Substitutions in a minibinder against MazF

Target, the mRNA interferase MazF from Pseudobutyrivibrio: MKEFYQGDIIKINGFGNVFLIVSKNAFIKERKMFHVSPIVNTDLINPMNIPINGVEGTEGTVICEEIKLIDPVARVCNKVDRINYWSIINISDAIQGMFEYD

Starting minibinder, 93 residues: MKKFLRKGGSFFLNLYVYRALKQAERFAEKFPEYLKNGLFKSEEEEKAFKEALEKIKELATKIEESEDVKEAKRLSIELISIANEQAKKFGFQ

Folding the sequences together gives this model.
């Protein structure tokens, strides 16, 4: 059985780009699903588009405002890389800030 | 007192500030954690961490005191960049 964790970079069958798993591990363990944001090549500069590097050499920009719930039973998902802890923090901060109370 | 950071700034400005100030708080929490748990590998590493923390705190103060939208954005981006480089250097994982 494949195990998926926050910070994994995955390929999802049917998509041309890779994705970052952004939801926390406790959620993934409980619900057996996870949230992803796409990793794309872009020159856009804003606080929700965050450049990252994967441990295995992935380069790209995480589009934090695009969040999709994925069921890995319904979609074929494969790990291809992962990002470091501090990069996840930057992405989590952006997502949290987007959902702060007014 | 920090009105433009809460009401007068754009969403993008406020998100940069939010991210910057959270990084500053997080970095400041790491220093005593590292001291308490003996995680610095040398006195030189501890000194470098403390110097980075002081720079980050200075930037955070300037961000909170700034009344200039462009200045607050610039300082926030700078703080985030410094925090990321220092976190990578110190291996916060």
């Amino acid at each position: 059985m494949k195990e998926f964790y926050q910070g994994d970079i995955i390929k999802i069958n049917g998509f041309g780009n890779v994705f970052l798993i952004v939801s926390k591990n406790a959620f993934i363990k409980e619900r057996k699903m996870f949230h992803v944001s796409p990793i794309v090549n872009t020159d856009l500069i804003n606080p929700m588009n965050i450049p990252i590097n994967g441990v295995e050499g992935t380069e790209g920009t995480v589009i934090c405002e695009e969040i999709k719930l994925i069921d890995p039973v319904a979609r074929v998902c494969n790990k291809v890389d992962r990002i470091n802890y501090w990069s996840i923090i930057n992405i989590s901060d952006a997502i949290q800030g987007m959902f702060e109370y007014d | 007192m920090k009105k433009f950071l809460r009401k007068g700034g754009s969403f993008f400005l406020n998100l940069y500030v939010y991210r910057a100030l959270k990084q500053a708080e997080r970095f400041a929490e790491k220093f005593p954690e590292y001291l308490k748990n003996g995680l610095f590998k040398s006195e030189e590493e501890e000194k470098a961490f403390k110097e980075a923390l002081e720079k980050i705190k200075e930037l955070a103060t300037k961000i909170e005191e700034s009344e200039d939208v462009k200045e607050a954005k610039r300082l926030s981006i700078e703080l985030i960049s410094i925090a990321n480089e220092q976190a990578k250097k110190f291996g916060f994982q």

The site on MazF combines a loop (I45 to M48), the strand residue I50, a helical stretch from Y85 to M98, and E100 just beyond it. The binder's first helix lies across this surface, while its third helix and terminal loop approach from the side of target Y85 and W86. All structures and binding effects described here are computed predictions, not measurements. Each step modifies the template, meaning the best design so far. Substitutions always refer to the binder.

Step 1. L15F/R19E/R26G changes three residues in the first helix. L15 rests on target P47, M48, A94 and G97. R19 hydrogen-bonds to the target's P47 backbone and N90 and lies against I50, D93 and A94, while R26 touches target W86 and I89 and forms a salt bridge with D93. The predictions suggest much poorer binding, with no reliable placement of the binder. Losing two positive charges and adding a negative one near target D93 is a plausible cause, but the individual effects cannot be separated.

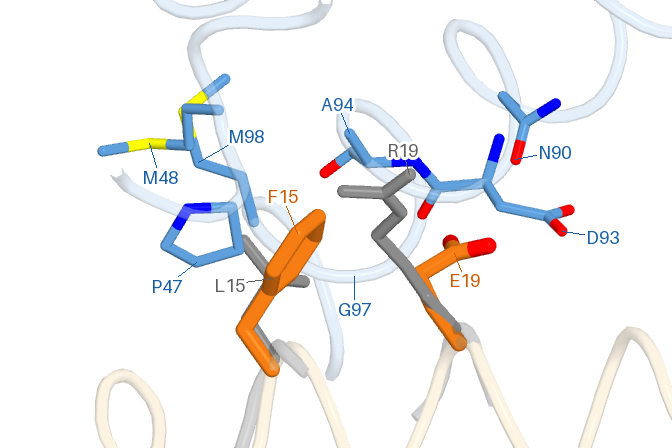
L15F and R19E, overlaid on the earlier pose near target P47, M48, N90 and D93, with old side chains gray, new ones orange and target residues blue. Throughout, dashed lines are the polar contacts of just the one model drawn; the description keeps to bonds found in a majority of the models.

Step 2. Q23E/N84S/Q93K replaces three polar residues. Q23, in the first helix, touches target W86 and hydrogen-bonds to N90. Binder N84, in the third helix, hydrogen-bonds to both, and the terminal Q93 lies against target N84 and Y85. With these substitutions, predicted binding weakens sharply. E23 and S84 keep their bonds to N90 but lose W86, and K93 only grazes Y85. E23 also brings negative charge close to target D93, and binder K22 loses its salt bridge there. Repulsion and the loss of W86 contacts may both contribute.

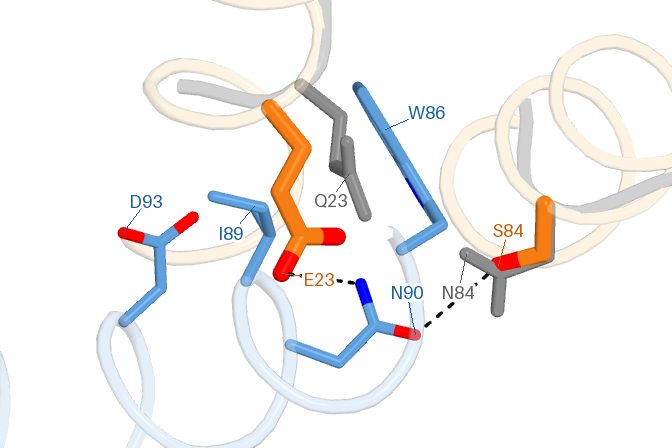
Q23E and N84S beside target W86, I89, N90 and D93.

Step 3. F12D replaces a first-helix ring that lies against target N46, P47 and M48. The substitution appears beneficial to predicted binding, and the variant becomes the template. D12 touches only P47, and the salt bridge from binder K22 to target D93 disappears. These losses do not explain the gain, though they suggest that a large hydrophobic group is unnecessary here.

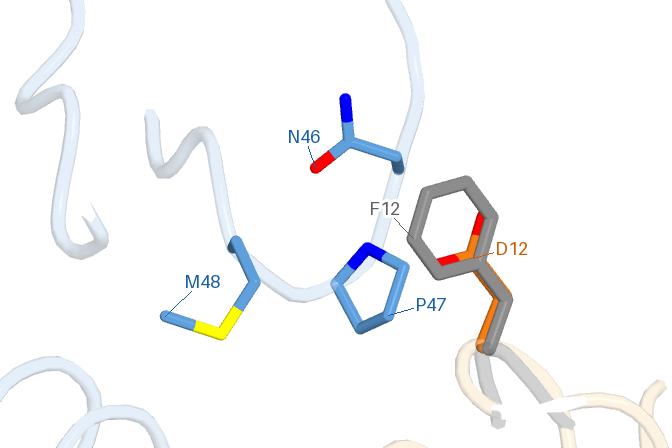
F12D beside target N46, P47 and M48.

Step 4. R26H alters an arginine that, in the current template, touches target I89 and pairs with D93. It is likely an improvement in modelled binding and is carried forward. H26 lies against both W86 and I89 and hydrogen-bonds to D93. Binder Q23 also gains a hydrogen bond to target W86, and binder K30 reaches Y85. The compact imidazole ring may suit this spot because it can cover nonpolar surface while still serving the acidic residue.

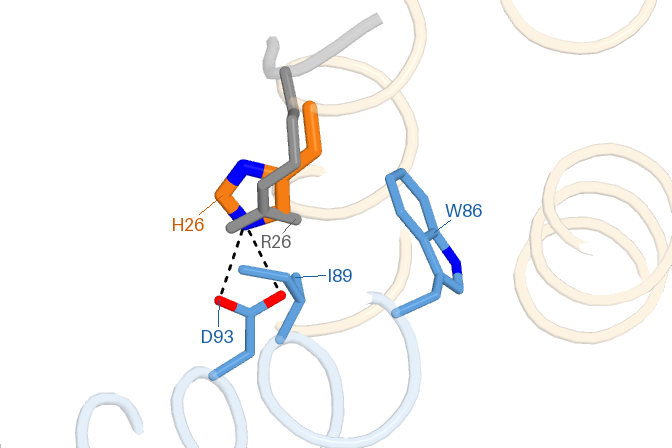
R26H with target W86, I89 and D93.

Step 5. K57Q removes a charge from the second helix, at a position with no lasting target contact. The variant's predicted affinity stays about level with the template, which is retained. Q57 is likewise off the interface, and a new contact between binder Y18 and target D93 brings no evident benefit.

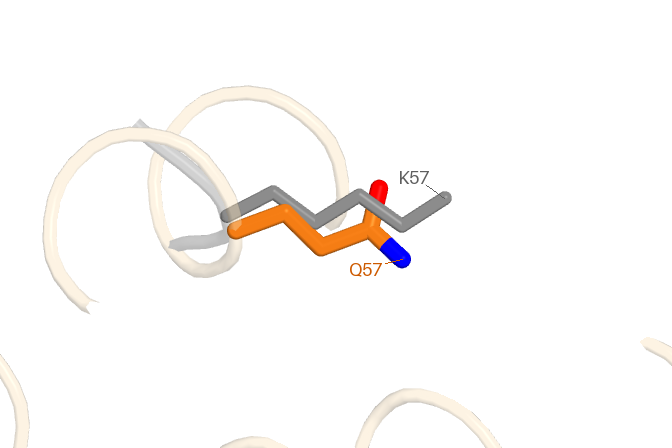
K57Q, with no target residue close enough to be drawn.

Step 6. L21F enlarges a first-helix residue that does not engage the target. The calculation suggests unchanged binding, and the template keeps L21. The new ring does not reach MazF either, which probably accounts for the result, although binder K30 picks up a contact with target W86.

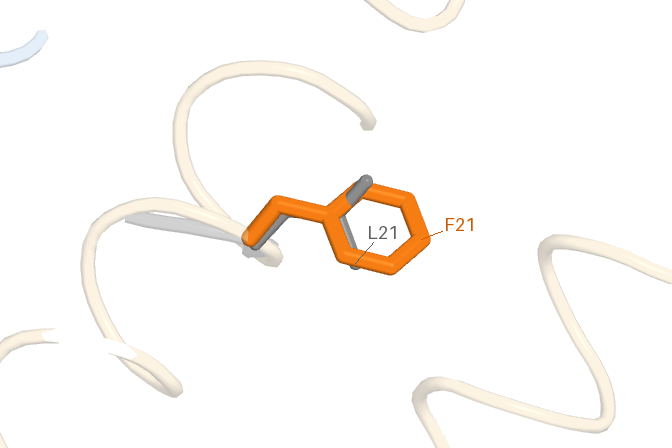
L21F, with no target residue in drawing range.

Step 7. R19K keeps the positive charge of the residue that bonds to the target's P47 backbone and N90 and lies against I50, D93 and A94. With lysine here, predicted binding drops steeply, so R19 stays. K19 retains the backbone bond and the D93 and A94 contacts but loses I50 and N90. Binder Y16 also loses target N46, and Q23 its bond to W86. Charge alone seems insufficient: arginine's longer reach and flat guanidinium group probably help it span the loop, strand and helix.

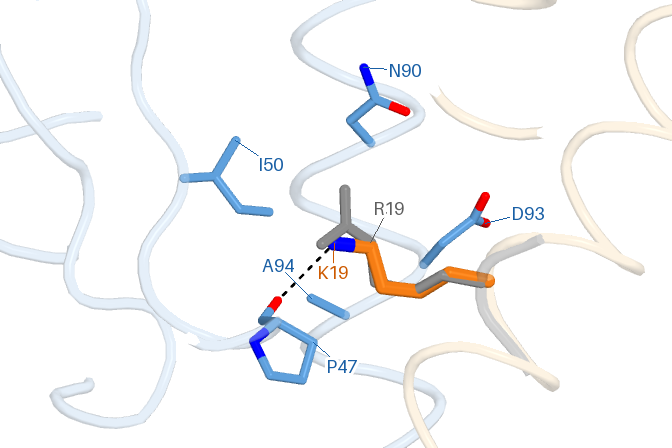
R19K among target P47, I50, N90, D93 and A94.

Step 8. H26Q exchanges the ring that touches target W86 and I89 and bonds to D93 for a flexible amide. It appears strongly detrimental to predicted binding and is discarded. No dependable pose emerges, so the new contacts are unknown. Glutamine can donate a hydrogen bond, but it has neither histidine's ring nor arginine's charge, and this position may need one or the other.

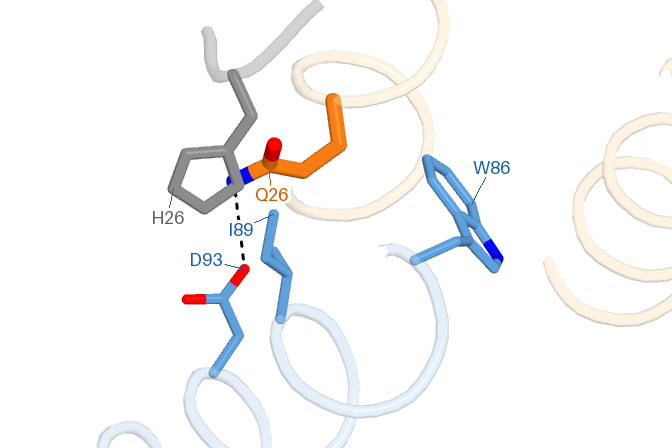
H26Q near target W86, I89 and D93.

Step 9. Y16W/Q23S/I82T spans the first and third helices. Y16 lies against target N46 and P47, Q23 now hydrogen-bonds to target W86 and D93, and I82 has no stable target contact. The combination is likely an improvement in computed binding, and all three substitutions enter the template. W16 keeps the same loop partners, S23 only brushes W86, N90 and D93, and T82 remains off the interface. Binder R19 loses its hydrogen bond to target N90, and K3 its bond to the target's Y101 backbone. A broader ring on P47 or less crowding at position 23 could help, but no substitution can be credited alone.

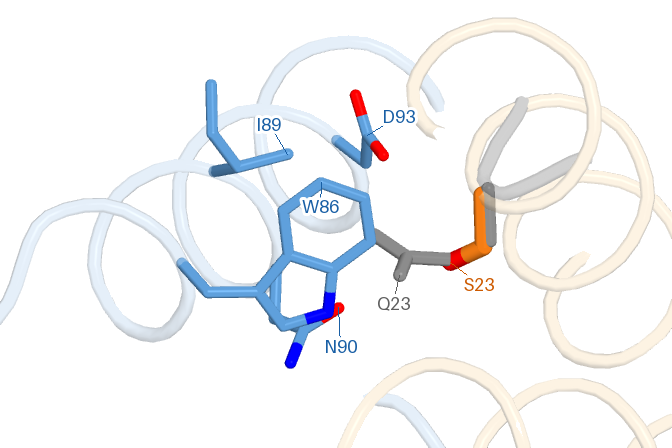
Q23S beside target W86, I89, N90 and D93.

Step 10. K88D reverses a charge in the third helix, where the lysine makes no sustained contact with MazF. The variant's affinity is expected to stay level with the template, and it is not adopted. D88 also misses the target, which probably makes its charge unimportant.

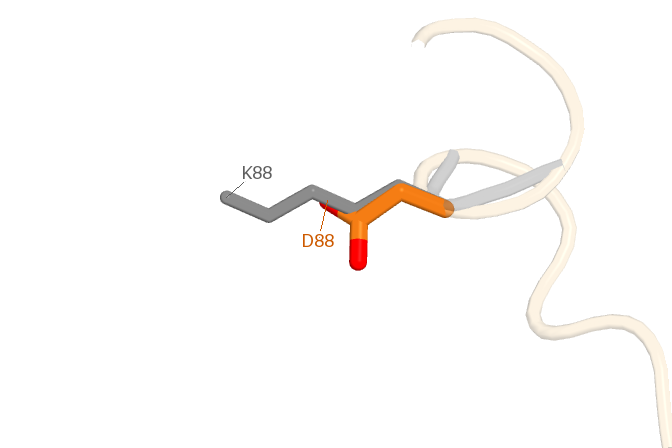
K88D, with no target residue near enough to show.

Step 11. A83G removes a third-helix methyl group that just reaches target W86. Modelling suggests unchanged binding, and A83 is retained. G83 has the same marginal contact, so the methyl group seems to add little.

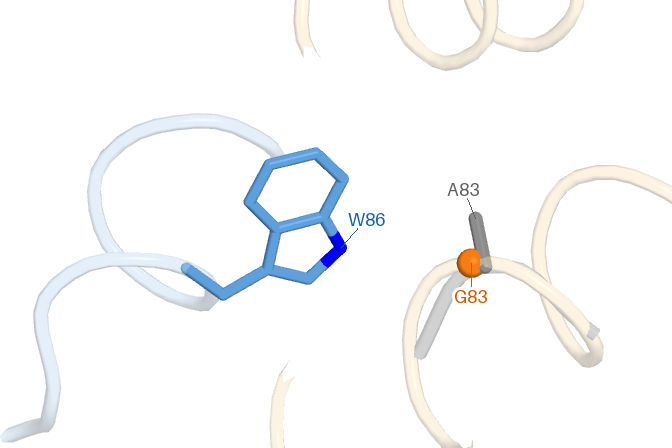
A83G next to target W86.

Step 12. L15M replaces the branched side chain that now rests on target P47, M48 and G97. With methionine, predicted binding holds steady and the template stands. M15 trades M48 for A94. Binder W16 gains target I45, while F11 loses M98 and Y18 loses Q96. A flexible hydrophobic residue of similar size appears to fill this patch about equally well.

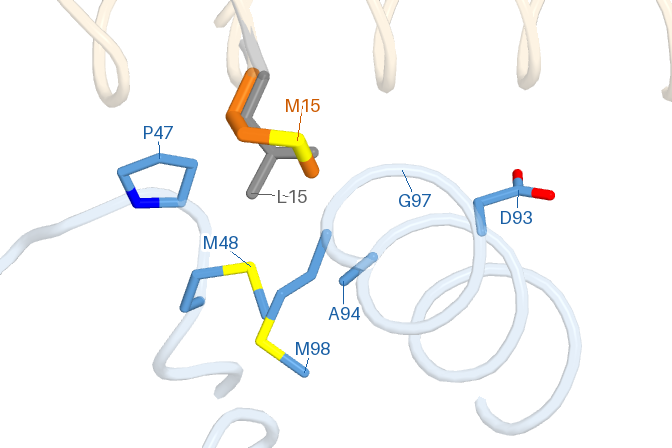
L15M among target P47, M48, A94, G97 and M98.

Step 13. Q93I makes the binder's last residue hydrophobic, at a position that now only skims target Y85. It appears detrimental to predicted binding and is not kept. I93 engages Y85 no more closely, while binder F92 loses its contact with Y85 and Y18 loses target E100. The branched side chain may unsettle the terminal loop, though the local contacts offer little explanation.

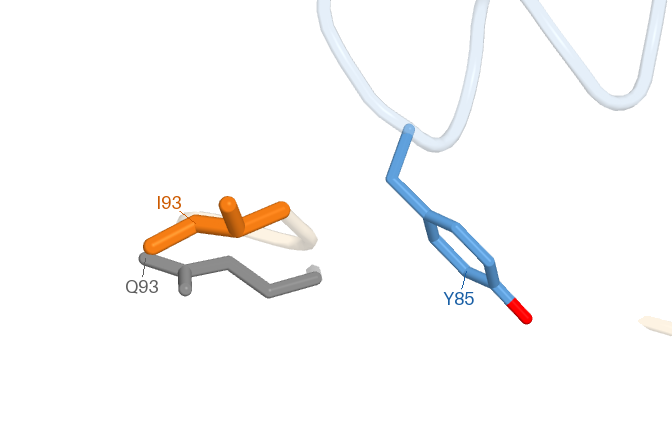
Q93I next to target Y85.

Step 14. L15Y/Y18F/F27M alters three first-helix residues. L15 sits on target P47, M48 and G97, Y18 covers D93, Q96, G97 and E100, and F27 has a marginal contact with W86. The set is likely a major setback for modelled binding and is dropped. Y15 adds A94 and hydrogen-bonds to the target backbone at A94 and M98, and M27 settles against W86. However, F18 keeps only G97, and binder F11 loses target M98. Removing the hydroxyl at 18 or crowding position 15 may outweigh the new contacts, but neither is tested alone.

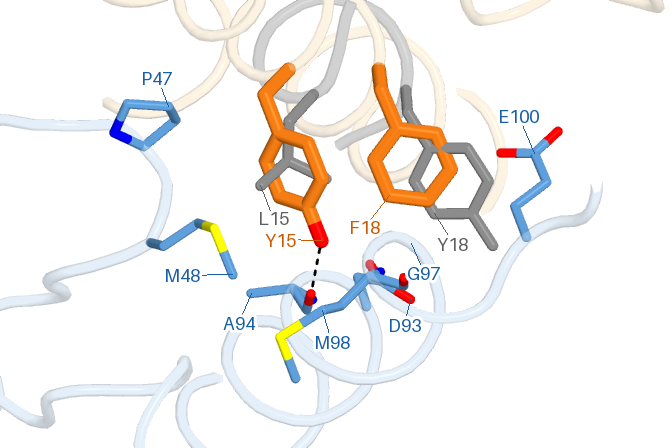
L15Y and Y18F with target P47, M48, D93, A94, G97, M98 and E100.

Step 15. T61K adds a positive charge at a second-helix position that does not contact the target. Predicted affinity remains about level with the template, which keeps T61. K61 finds no partner on MazF, consistent with this helix lying away from the site.

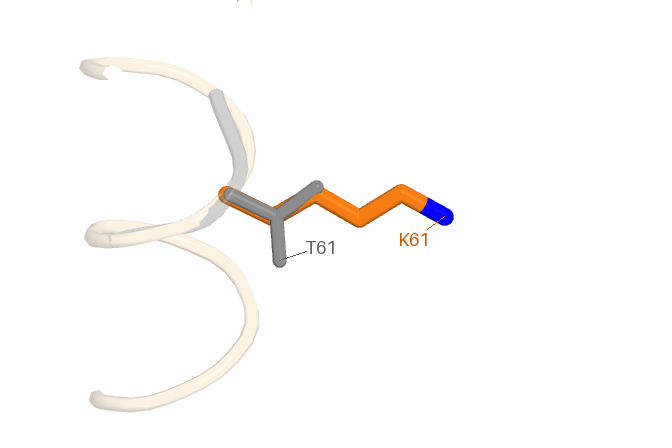
T61K, with no target residue close enough to appear.

Step 16. L15M/P32E/A83G combines two earlier substitutions with the replacement of a first-helix proline. L15 touches target P47, M48 and G97, P32 is off the interface, and A83 grazes W86. The prediction suggests unchanged binding, so none is carried forward. M15 keeps all three partners and adds A94, E32 makes no stable contact, and G83 still grazes W86. Small gains and losses elsewhere seem to balance, in line with steps 11 and 12.

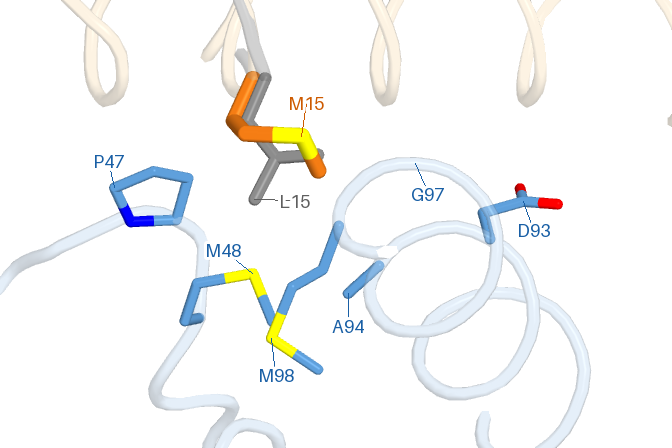
L15M beside target P47, M48, A94, G97 and M98.

Step 17. K62Q neutralizes another second-helix lysine without a regular target partner. With this substitution, computed binding holds steady and the template is unchanged. Q62 also stays clear of MazF, so it probably has little means of affecting the interface.

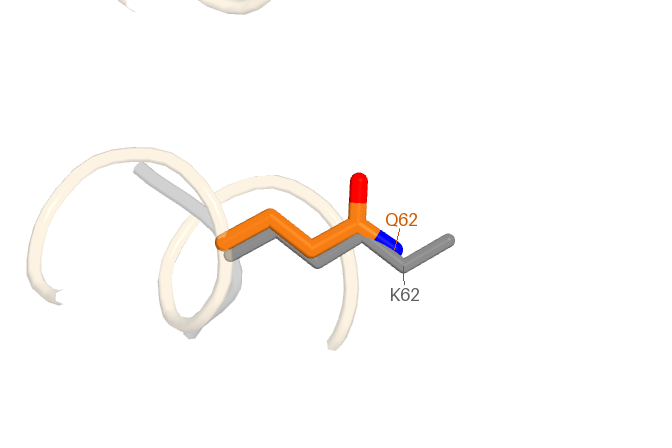
K62Q, with no target residue within drawing distance.

Step 18. K22H shortens a first-helix residue that lies against target D93. It appears inconsequential for predicted binding, and K22 remains. H22 makes only faint contact with D93. The lysine's salt bridge has been absent since step 3, so there may be little to lose.

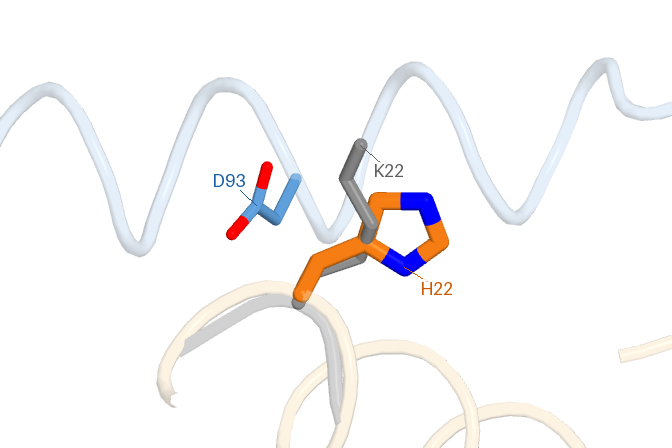
K22H next to target D93.

Step 19. A83L enlarges the small residue at the edge of target W86. It is likely a setback for predicted binding and is not adopted. L83 still makes only slight contact with W86, so the contacts do not explain the loss. Since glycine and alanine fare alike, space here may be limited.

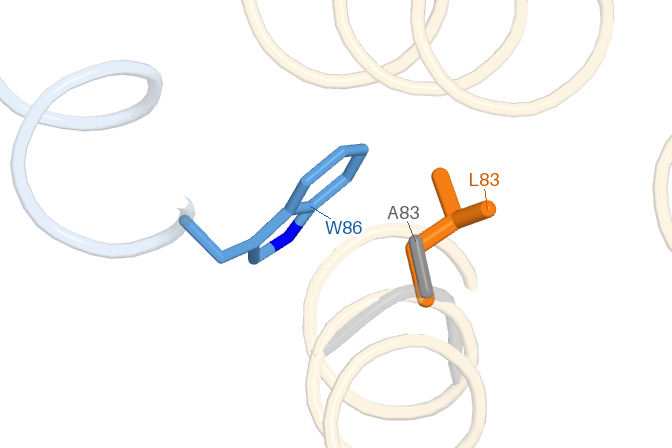
A83L next to target W86.

The best design is the template from step 9. It carries F12D/Y16W/Q23S/R26H/I82T and is predicted to bind far better than the start, with a confidently modelled interface.

Final sequence: MKKFLRKGGSFDLNLWVYRALKSAEHFAEKFPEYLKNGLFKSEEEEKAFKEALEKIKELATKIEESEDVKEAKRLSIELISTANEQAKKFGFQ

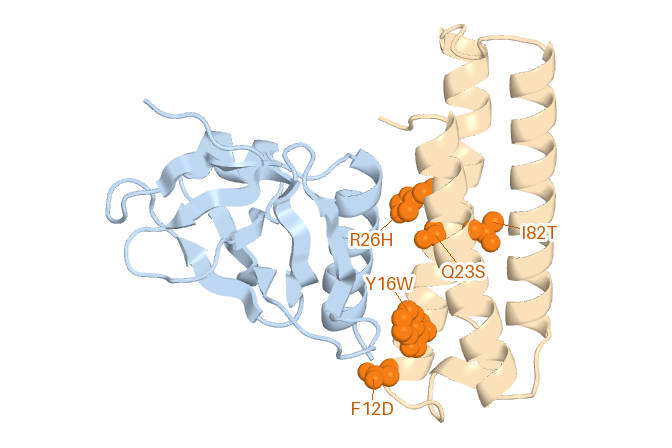
The final complex, with the target pale blue, the binder pale orange and side chains that differ from the start shown as orange spheres.

Against this MazF site, the predictions favor an interface carried by the binder's first helix. The clearest preferences are arginine at 19, reaching target P47, I50 and A94, and histidine at 26, lying on W86 and I89 while bonding to D93. Lysine at 19 and glutamine at 26 each carry a large predicted cost.

Around target P47, M48, G97 and M98, the favored design places F11, a medium-sized hydrophobic residue at 15 (leucine or methionine) and an aromatic residue at 16, with aspartate preferred to phenylalanine at 12. Y18 covers target D93, Q96, G97 and E100, and serine is accommodated at 23. Binder N84, A87 and F92 complete the contacts with target Y85, W86 and N90, though their individual contributions are untested.

The predictions disfavor leucine at 83 and isoleucine at 93. They also argue against acidic residues at 19 or 23, aromatic rings at 15 and removal of the Y18 hydroxyl, although that evidence comes only from combined substitutions. Single substitutions away from the interface leave predicted binding essentially unchanged.